# An antibody Fv against TusB: side-chain preferences at the interface

An arginine near the end of a helix is the most distinctive residue of this site on the sulfurtransferase complex subunit TusB from Thalassolituus. Nonpolar side chains flank it, with polar loops beyond. All structures and binding effects described here are computed, and none is measured.

Target sequence: MILHQILSGKTQTLTDLSTVINPHDGLMLIGDGCYQISNRKLTAMTSNIFARTQDVDCRGLANLAQEIDLKLINDAEWVGLTLRFNKVVSWK

Starting Fv, numbered sequentially along each chain: VH: QVQLVQSGAEVKKPGSSVKVSCKASGYTFTSYDMSWVRQAPGQGLEYLGYIIPRYGYTNYNEKFKGRVTITADKSTSTAYMELSSLRSEDTAVYYCARIDKGDPVTLNIDVWGQGTMVTVSS VL: DVVMTQSPLSLPVTLGQPASISCRSSQSFKSPSRLNGINWFQQRPGQSPRRLIYKLSNRASGVPDRFSGSGSGTDFTLKISRVEAEDVGVYYCMQSYFPPPTFGQGTKLEIK

Here is the predicted structure of the unmutated complex.
């Protein structure tokens, strides 16, 4: 199981991800990747969706994040998450 | 086959500390995370925290943060839980509990130790 | 913390009859990821807990098929289709998705 870290808000990033992601994989939104919260493909790929609380808040995305089924996590929780997956892959 | 064998019962005075050991066998110790759960006499189960033995990463229940320390010794396949500043309310059976490997998102418990009774009395 | 509320707390059952234990959560478990954190344990008298059901409905190895788990949202159920004498003990539901993991208060199953 792979944790896919998304650092880009570009639509093409999720399109590319959709070709390789498995439903049991995790999807972690970081930085500008948090703008993917509005992308309809996000919840179709997996239900294991996370976002960095600080990055969501500073971009004014907290209300949008509440509208979808994702988990806001802090940096300590993020470290634990990366250690529990077999592999971590970043998408810029 | 998979076994978690804990240290024996302890009687402690208020204000002291207790350290409980949990020896794992029958599996690769660094491939599974280890949690600790307690059960006060006649009461339900309460989660304390967990460790990822490979990395030494710990996460504690906020209720116990500052009093609980969880460690692991990879060379002896042994996890430890230390609880400090003991009170009578800490009288309980303490369990080590292995976290299932099958889901990195949840902290599901698959194997329990036999339990260690800790009695705090003056 | 997510509160898990079990009912009934005491369950006297006649041998061979069905039993049902309810567990209700204070948070919704509406996705497969959340439901994977729903577990049931059995604690026989004088023993440590043992895993019965994990990921909502999967029986652990060695658990008889008379045990089944189900539910969604905030409501979860453990069913025993035909109670046997060895089923005496306390049953706990647990959620492990939302930190910290939390347990129901337990249901004591007894034979009438």
């Amino acid at each position: 199981m792979i944790l896919h870290q998304i650092l880009s808000g570009k639509t093409q990033t999720l399109t590319d991800l959709s070709t390789v992601i498995n439903p049991h994989d995790g999807l972690m939104l970081i930085g500008d990747g948090c703008y993917q919260i509005s992308n309809r493909k996000l919840t179709a790929m997996t239900s294991n969706i996370f976002a960095r609380t600080q990055d969501v808040d500073c971009r004014g995305l907290a209300n949008l994040a509440q509208e979808i089924d994702l988990k806001l996590i802090n940096d300590a929780e993020w470290v634990g998450l990366t250690l529990r997956f077999n592999k971590v892959v970043s998408w810029k | 086959q998979v076994q978690l064998v804990q240290s024996g019962a302890e009687v402690k005075k208020p204000g002291s500390s207790v350290k409980v050991s949990c020896k794992a066998s029958g599996y690769t110790f660094t491939s599974y995370d280890m949690s600790w759960v307690r059960q006060a006499p006649g009461q339900g189960l309460e989660y304390l925290g967990y460790i990822i033995p490979r990395y030494g990463y710990t996460n504690y229940n906020e209720k116990f943060k500052g009093r609980v320390t969880i460690t692991a010794d990879k060379s002896t396949s042994t996890a430890y839980m230390e609880l400090s500043s003991l009170r009578s309310e800490d009288t309980a059976v303490y369990y080590c509990a292995r976290i299932d490997k099958g889901d990195p998102v949840t902290l599901n418990i698959d194997v329990w130790g036999q339990g260690t009774m800790v009695t705090v009395s003056s | 913390d997510v509160v898990m509320t079990q009912s009934p707390l005491s369950l006297p059952v006649t041998l061979g009859q069905p039993a049902s234990i309810s567990c209700r959560s204070s948070q919704s478990f509406k996705s497969p990821s959340r439901l994977n954190g729903i577990n049931w344990f059995q604690q026989r008298p004088g023993q440590s807990p043992r895993r019965l059901i994990y990921k909502l409905s999967n029986r652990a190895s060695g658990v008889p098929d008379r045990f089944s788990g189900s539910g969604s949202g905030t409501d979860f159920t453990l069913k025993i289709s035909r109670v046997e004498a060895e089923d005496v003990g306390v049953y706990y539901c647990m959620q492990s998705y939302f930190p910290p993991p939390t347990f129901g208060q337990g249901t004591k199953l007894e034979i009438k």

In the starting design, target R84 forms a salt bridge with heavy-chain D33 and hydrogen bonds with the CDR-H3 backbone. CDR-H2 covers target V79, G80 and L83, while the light chain meets target S47, N48, D69 and K71. Each candidate is made from, and compared with, the best design so far, called the reference.

## CDR-H3 and its neighbouring loops

For heavy-chain Y57→T/P104→Q/V105→M, the prediction is a large setback. In the reference, Y57 lies against the target helix, P104 against target M1, R84 and F85, and V105 against target N48 and F50. The candidate cannot be placed reliably, and no single edit can be blamed.

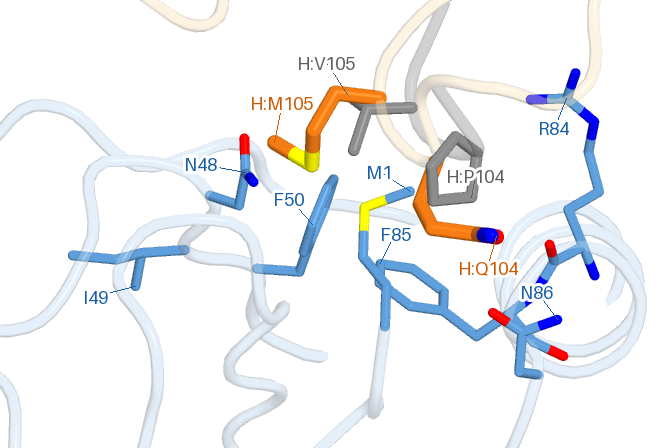
Heavy-chain P104→Q/V105→M is overlaid on the earlier pose near target M1, N48, F50, R84 and F85, with old side chains gray, new ones orange and target residues blue. Dashes in these pictures mark polar contacts in a single prediction; some don't hold up in repeat predictions, and the text doesn't count them.

The binder bearing heavy-chain P104→F and light-chain P32→N/S33→D is predicted to hold the target far less well than the reference. It replaces a rigid proline beside target R84 and a serine hydrogen-bonded to target S47 and N48. Added bulk or charge may be responsible, but no dependable pose emerges.

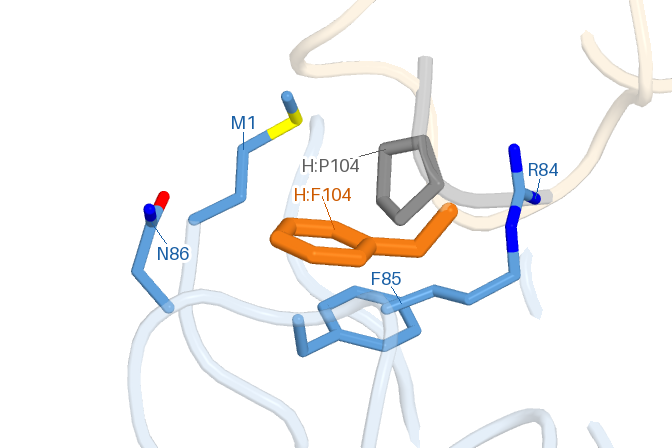
Heavy-chain P104→F is overlaid on the earlier pose near target M1, R84 and F85.

## CDR-H2 and CDR-L3 along the helix

Heavy-chain Y57→W is classed as enhancing predicted affinity and is carried forward. Tryptophan keeps the packing on target V79, G80 and L83 but gives up tyrosine's hydrogen bond to the target A76 backbone. Its broader ring plausibly compensates in this setting.

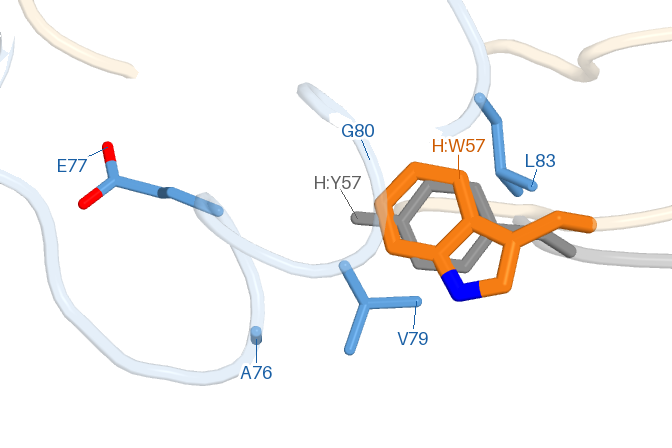
Heavy-chain Y57→W is shown with target A76, V79, G80 and L83.

Heavy-chain W57→V amounts to a computed setback. Valine still reaches target V79 and L83 but leaves G80 uncovered. Glycine has no side chain, so it exposes a patch of helix that a ring probably covers better than a short, branched group.

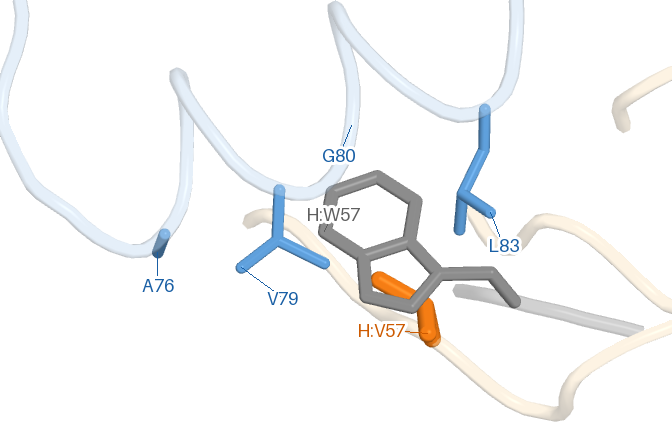
Heavy-chain W57→V is shown with target V79, G80 and L83.

With light-chain P99→E, the binder is expected to hold more tightly than the reference, which it replaces. Proline only grazes target E77, whereas glutamate rests against it. Neighbouring acids would ordinarily repel, so the added packing is at most a partial explanation.

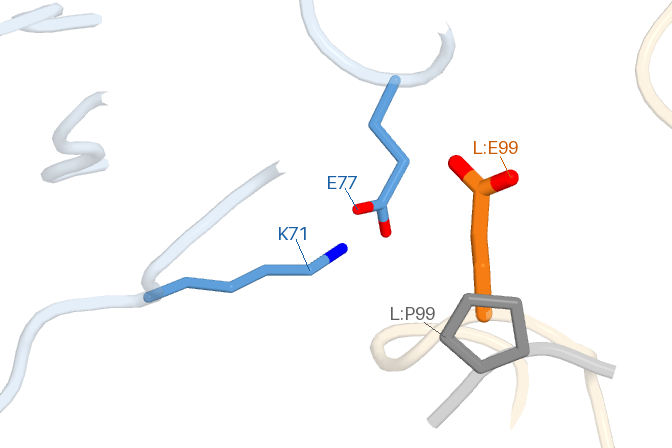
Light-chain P99→E is shown with target K71 and E77.

Light-chain F98→Y is classed as reducing predicted affinity. A marginal contact with target K71 disappears, and light-chain S33 loses its backbone hydrogen bond to target S47 and its packing on S47 and N48. The cost may therefore be indirect.

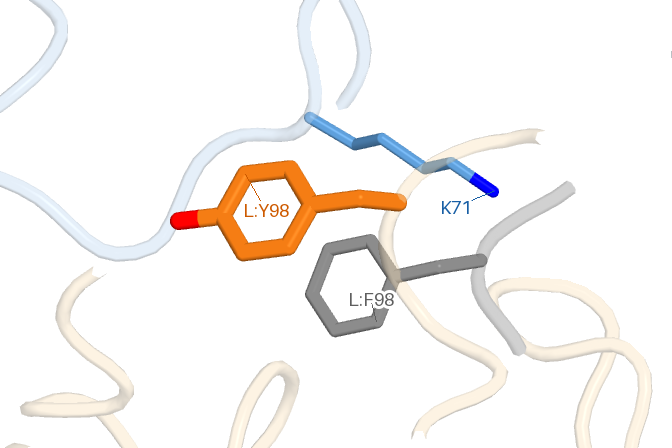
Light-chain F98→Y is shown with target K71.

For heavy-chain D33→S/W57→F with light-chain F98→Y, the computed result is an improvement, and all three edits enter the reference. Phenylalanine preserves the packing on target V79, G80 and L83. Target R84 loses its salt bridge to heavy-chain D33 and its hydrogen bond to the heavy-chain T106 backbone, but gains one with heavy-chain Y50. The gain cannot be assigned to one edit, and Y98, unfavourable alone, may simply be carried along.

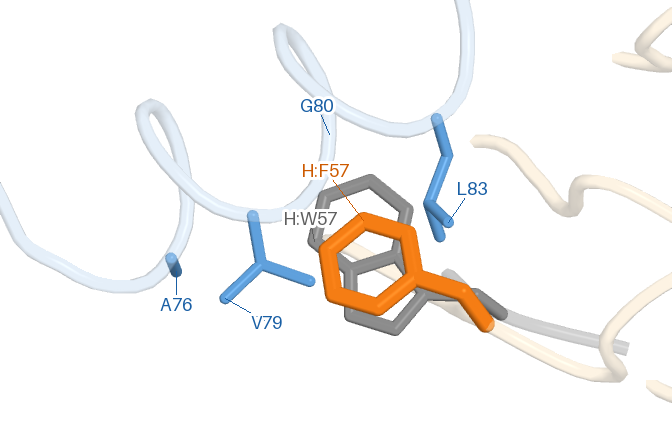
Heavy-chain W57→F is shown with target V79, G80 and L83.

The candidate bearing heavy-chain F57→V/P104→V and light-chain E99→N is modelled as binding far more weakly than the reference. It removes the ring over target G80, the proline beside R84 and the glutamate against E77 together. Its placement is too uncertain to describe new contacts.

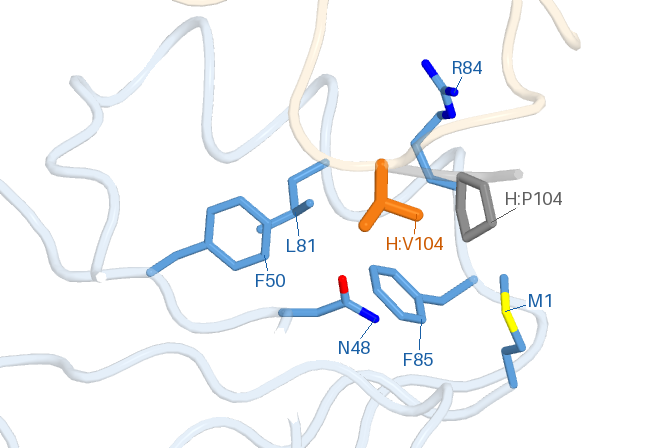
Heavy-chain P104→V is shown with target M1, R84 and F85.

Light-chain E99→K is classed as sharply reducing predicted affinity. Lysine would seem the natural partner for target E77, against which the glutamate rests, yet no reliable pose results. Simple charge pairing does not explain this position.

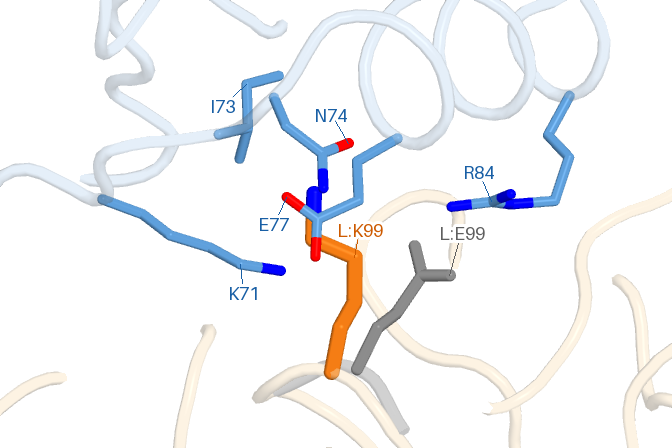
Light-chain E99→K is overlaid on the earlier pose near target K71, E77 and R84.

## The periphery and the helix face

Light-chain N36→G is an essentially neutral change in the prediction, and the reference keeps asparagine. Neither residue makes lasting contact with the target, which is consistent with this indifference.

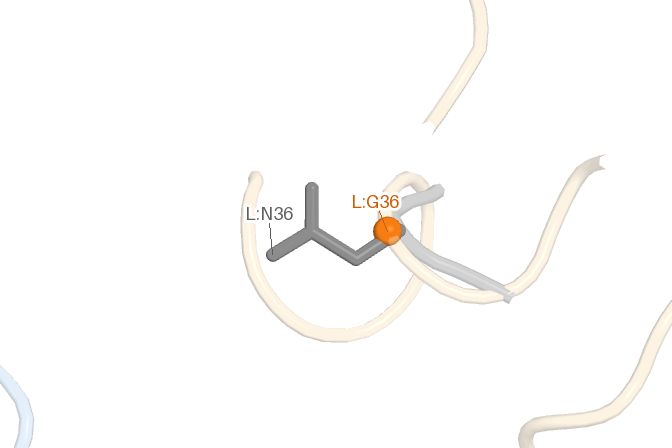
Light-chain N36→G is shown with no target residue close enough to draw.

The binder bearing heavy-chain F57→V is predicted to hold far less well than the reference. Valine touches target A76 and V79 but abandons G80 and L83. The Fv shifts, bringing heavy-chain I52 and R54 onto the helix and breaking the bond from heavy-chain Y50 to target R84. The ring appears to help set the whole binder's position.

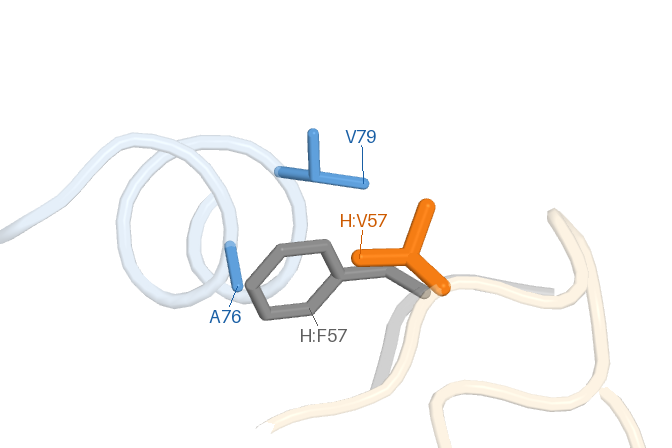
Heavy-chain F57→V is shown near target A76 and V79, with the old binder overlaid on the new pose.

Heavy-chain S31→D/D103→N/N108→D is classed as enhancing predicted affinity and becomes the reference. None of these positions steadily touches the target before or after. Light-chain S33 packs again on target S47 and N48, and bonds to S47 through its backbone in place of its side chain. Altered loop shape or charge distribution could contribute, but the contacts give no direct explanation.

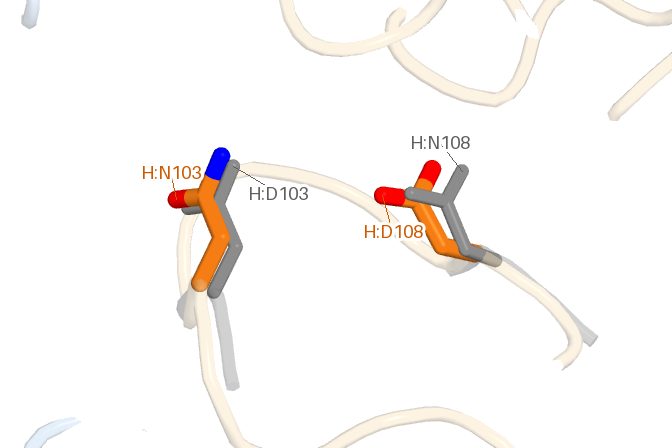
Heavy-chain D103→N/N108→D is shown with no target residue close enough to draw.

For heavy-chain F57→W, the prediction is a large setback. Like valine, tryptophan now sits on target A76 and V79, leaving G80 and L83, and the shifted pose loses the bond from heavy-chain Y50 to target R84. Since tryptophan is favourable in the starting design, the preferred ring size seems to depend on the surrounding residues.

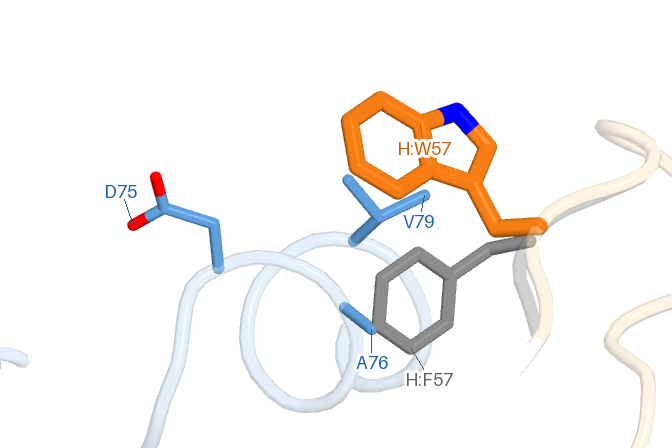
Heavy-chain F57→W is shown near target D75, A76 and V79, with the old binder overlaid on the new pose.

With heavy-chain F57→Y and light-chain Y98→H/E99→D, binding is expected to be far weaker than in the reference. Tyrosine restores the hydrogen bond to the target A76 backbone, and histidine still only brushes target K71. The shorter aspartate keeps its charge near target E77 without packing there, and heavy-chain Y50 releases target R84. Either loss could matter.

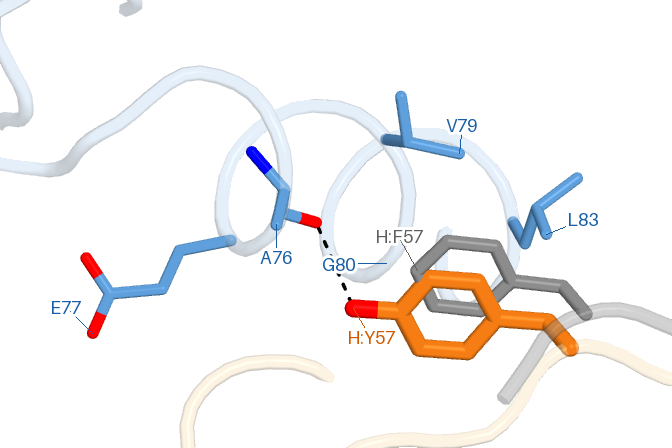
Heavy-chain F57→Y is shown with target A76, V79, G80 and L83.

## The light-chain edge and the CDR-H3 tip

Light-chain R34→K/Y97→F/E99→M is classed as sharply reducing predicted affinity. F97 preserves the contacts with target K71, but lysine loses arginine's salt bridge to target D69 and hydrogen bond to the L70 backbone. Methionine scarcely reaches target E77, and heavy-chain Y50 and L107 disengage from target R84. These effects cannot be separated here.

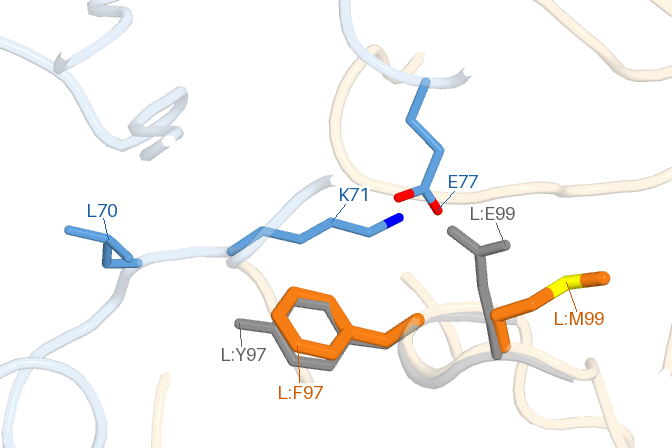
Light-chain Y97→F/E99→M is shown near target L70, K71 and E77, with the old binder overlaid on the new pose.

Light-chain E99→N alone is a large computed setback. Asparagine removes the apparent repulsion with target E77, but also most of the contact. The pose shifts: CDR-H3 rearranges its contacts and heavy-chain Y50 loses target R84. Glutamate's reach and charge may together help orient the Fv.

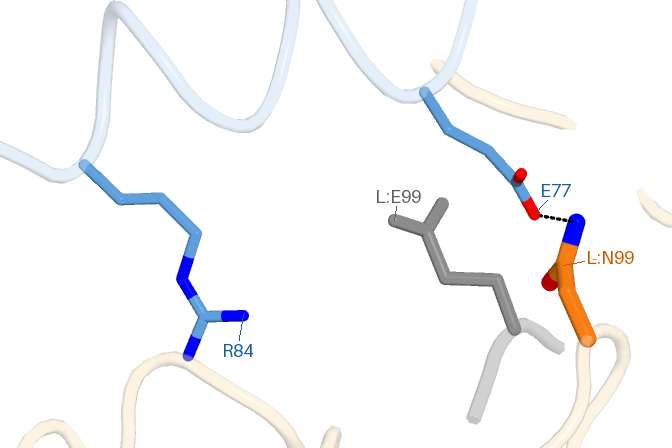
Light-chain E99→N is shown with target E77 and R84.

The binder bearing heavy-chain V105→L is predicted to hold less well than the reference. Leucine keeps valine's contacts with target N48, F50 and F85 and adds M1, but light-chain S33 loses its packing on target S47 and N48 and its backbone bond to S47. The extra bulk may ease the neighbouring loop away.

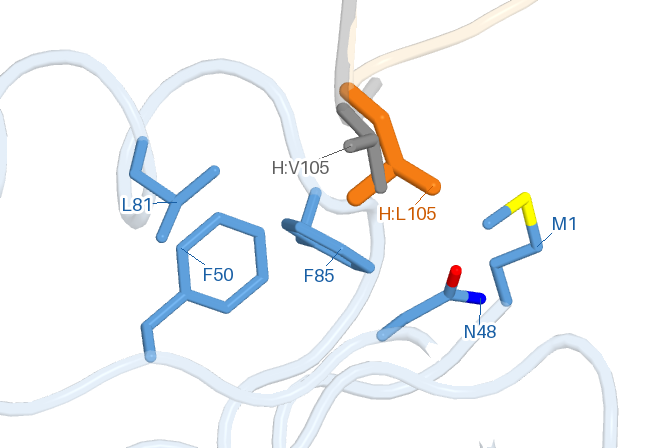
Heavy-chain V105→L is shown with target M1, N48, F50 and F85.

Light-chain R34→I is classed as roughly neutral for predicted affinity and is not retained. Arginine's bonds to target D69 and L70 disappear, as does the bond from light-chain S31 to D69. New contacts may compensate: light-chain S33 gains a hydrogen bond to target S47, and light-chain Y98 settles against target K71.

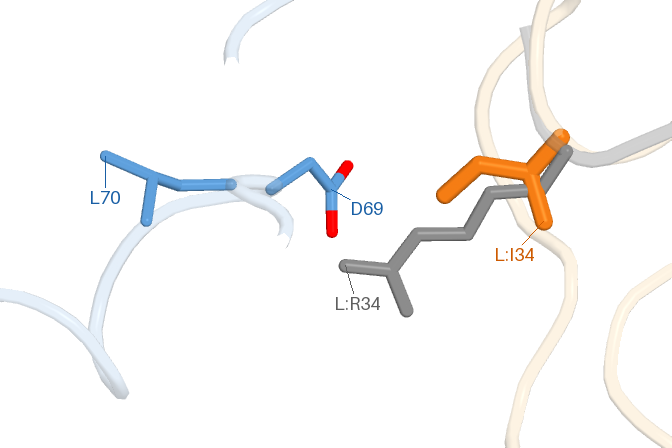
Light-chain R34→I is shown with target D69 and L70.

## The interface as a whole

The best design carries heavy-chain S31→D/D33→S/Y57→F/D103→N/N108→D and light-chain F98→Y/P99→E. It is predicted to bind far better than the starting Fv, and its interface is modelled with confidence.

Final Fv: VH: QVQLVQSGAEVKKPGSSVKVSCKASGYTFTDYSMSWVRQAPGQGLEYLGYIIPRYGFTNYNEKFKGRVTITADKSTSTAYMELSSLRSEDTAVYYCARIDKGNPVTLDIDVWGQGTMVTVSS VL: DVVMTQSPLSLPVTLGQPASISCRSSQSFKSPSRLNGINWFQQRPGQSPRRLIYKLSNRASGVPDRFSGSGSGTDFTLKISRVEAEDVGVYYCMQSYYEPPTFGQGTKLEIK

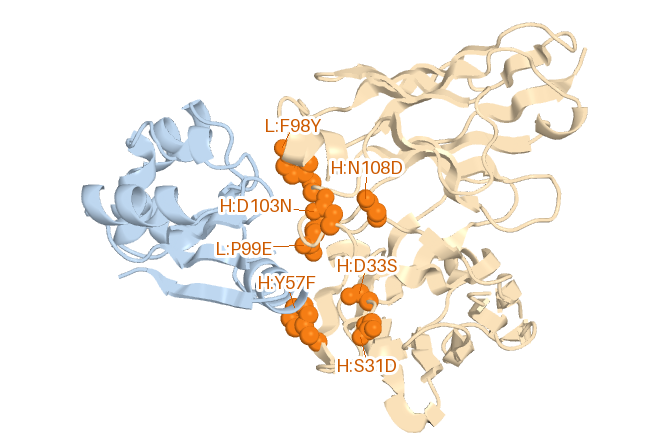
The final complex is shown with the target pale blue, the binder pale orange and side chains that differ from the start as orange spheres.

The predictions favour an aromatic ring at heavy-chain position 57 over target V79, G80 and L83, supported by heavy-chain I52 and Y55. Phenylalanine suits the final setting, tryptophan helps only in the starting one, and valine is consistently unfavourable. At light-chain position 99 they favour glutamate, despite nearby target E77, over proline, lysine or asparagine.

Target R84 is held by a hydrogen bond from heavy-chain Y50 and by heavy-chain P104 and L107, without the original salt bridge. Proline is the prudent choice at 104, although its replacements are tested only alongside other edits. At heavy-chain position 105, compact valine is favoured over leucine against target N48, F50 and F85.

On the light chain, the small, polar S33 meets target S47 and N48, and Y97 holds target K71, whereas the salt bridge from light-chain R34 appears replaceable. The predictions chiefly caution against edits that look locally attractive, through more bulk or a better-matched charge, but unsettle the pose or the contacts of neighbouring loops.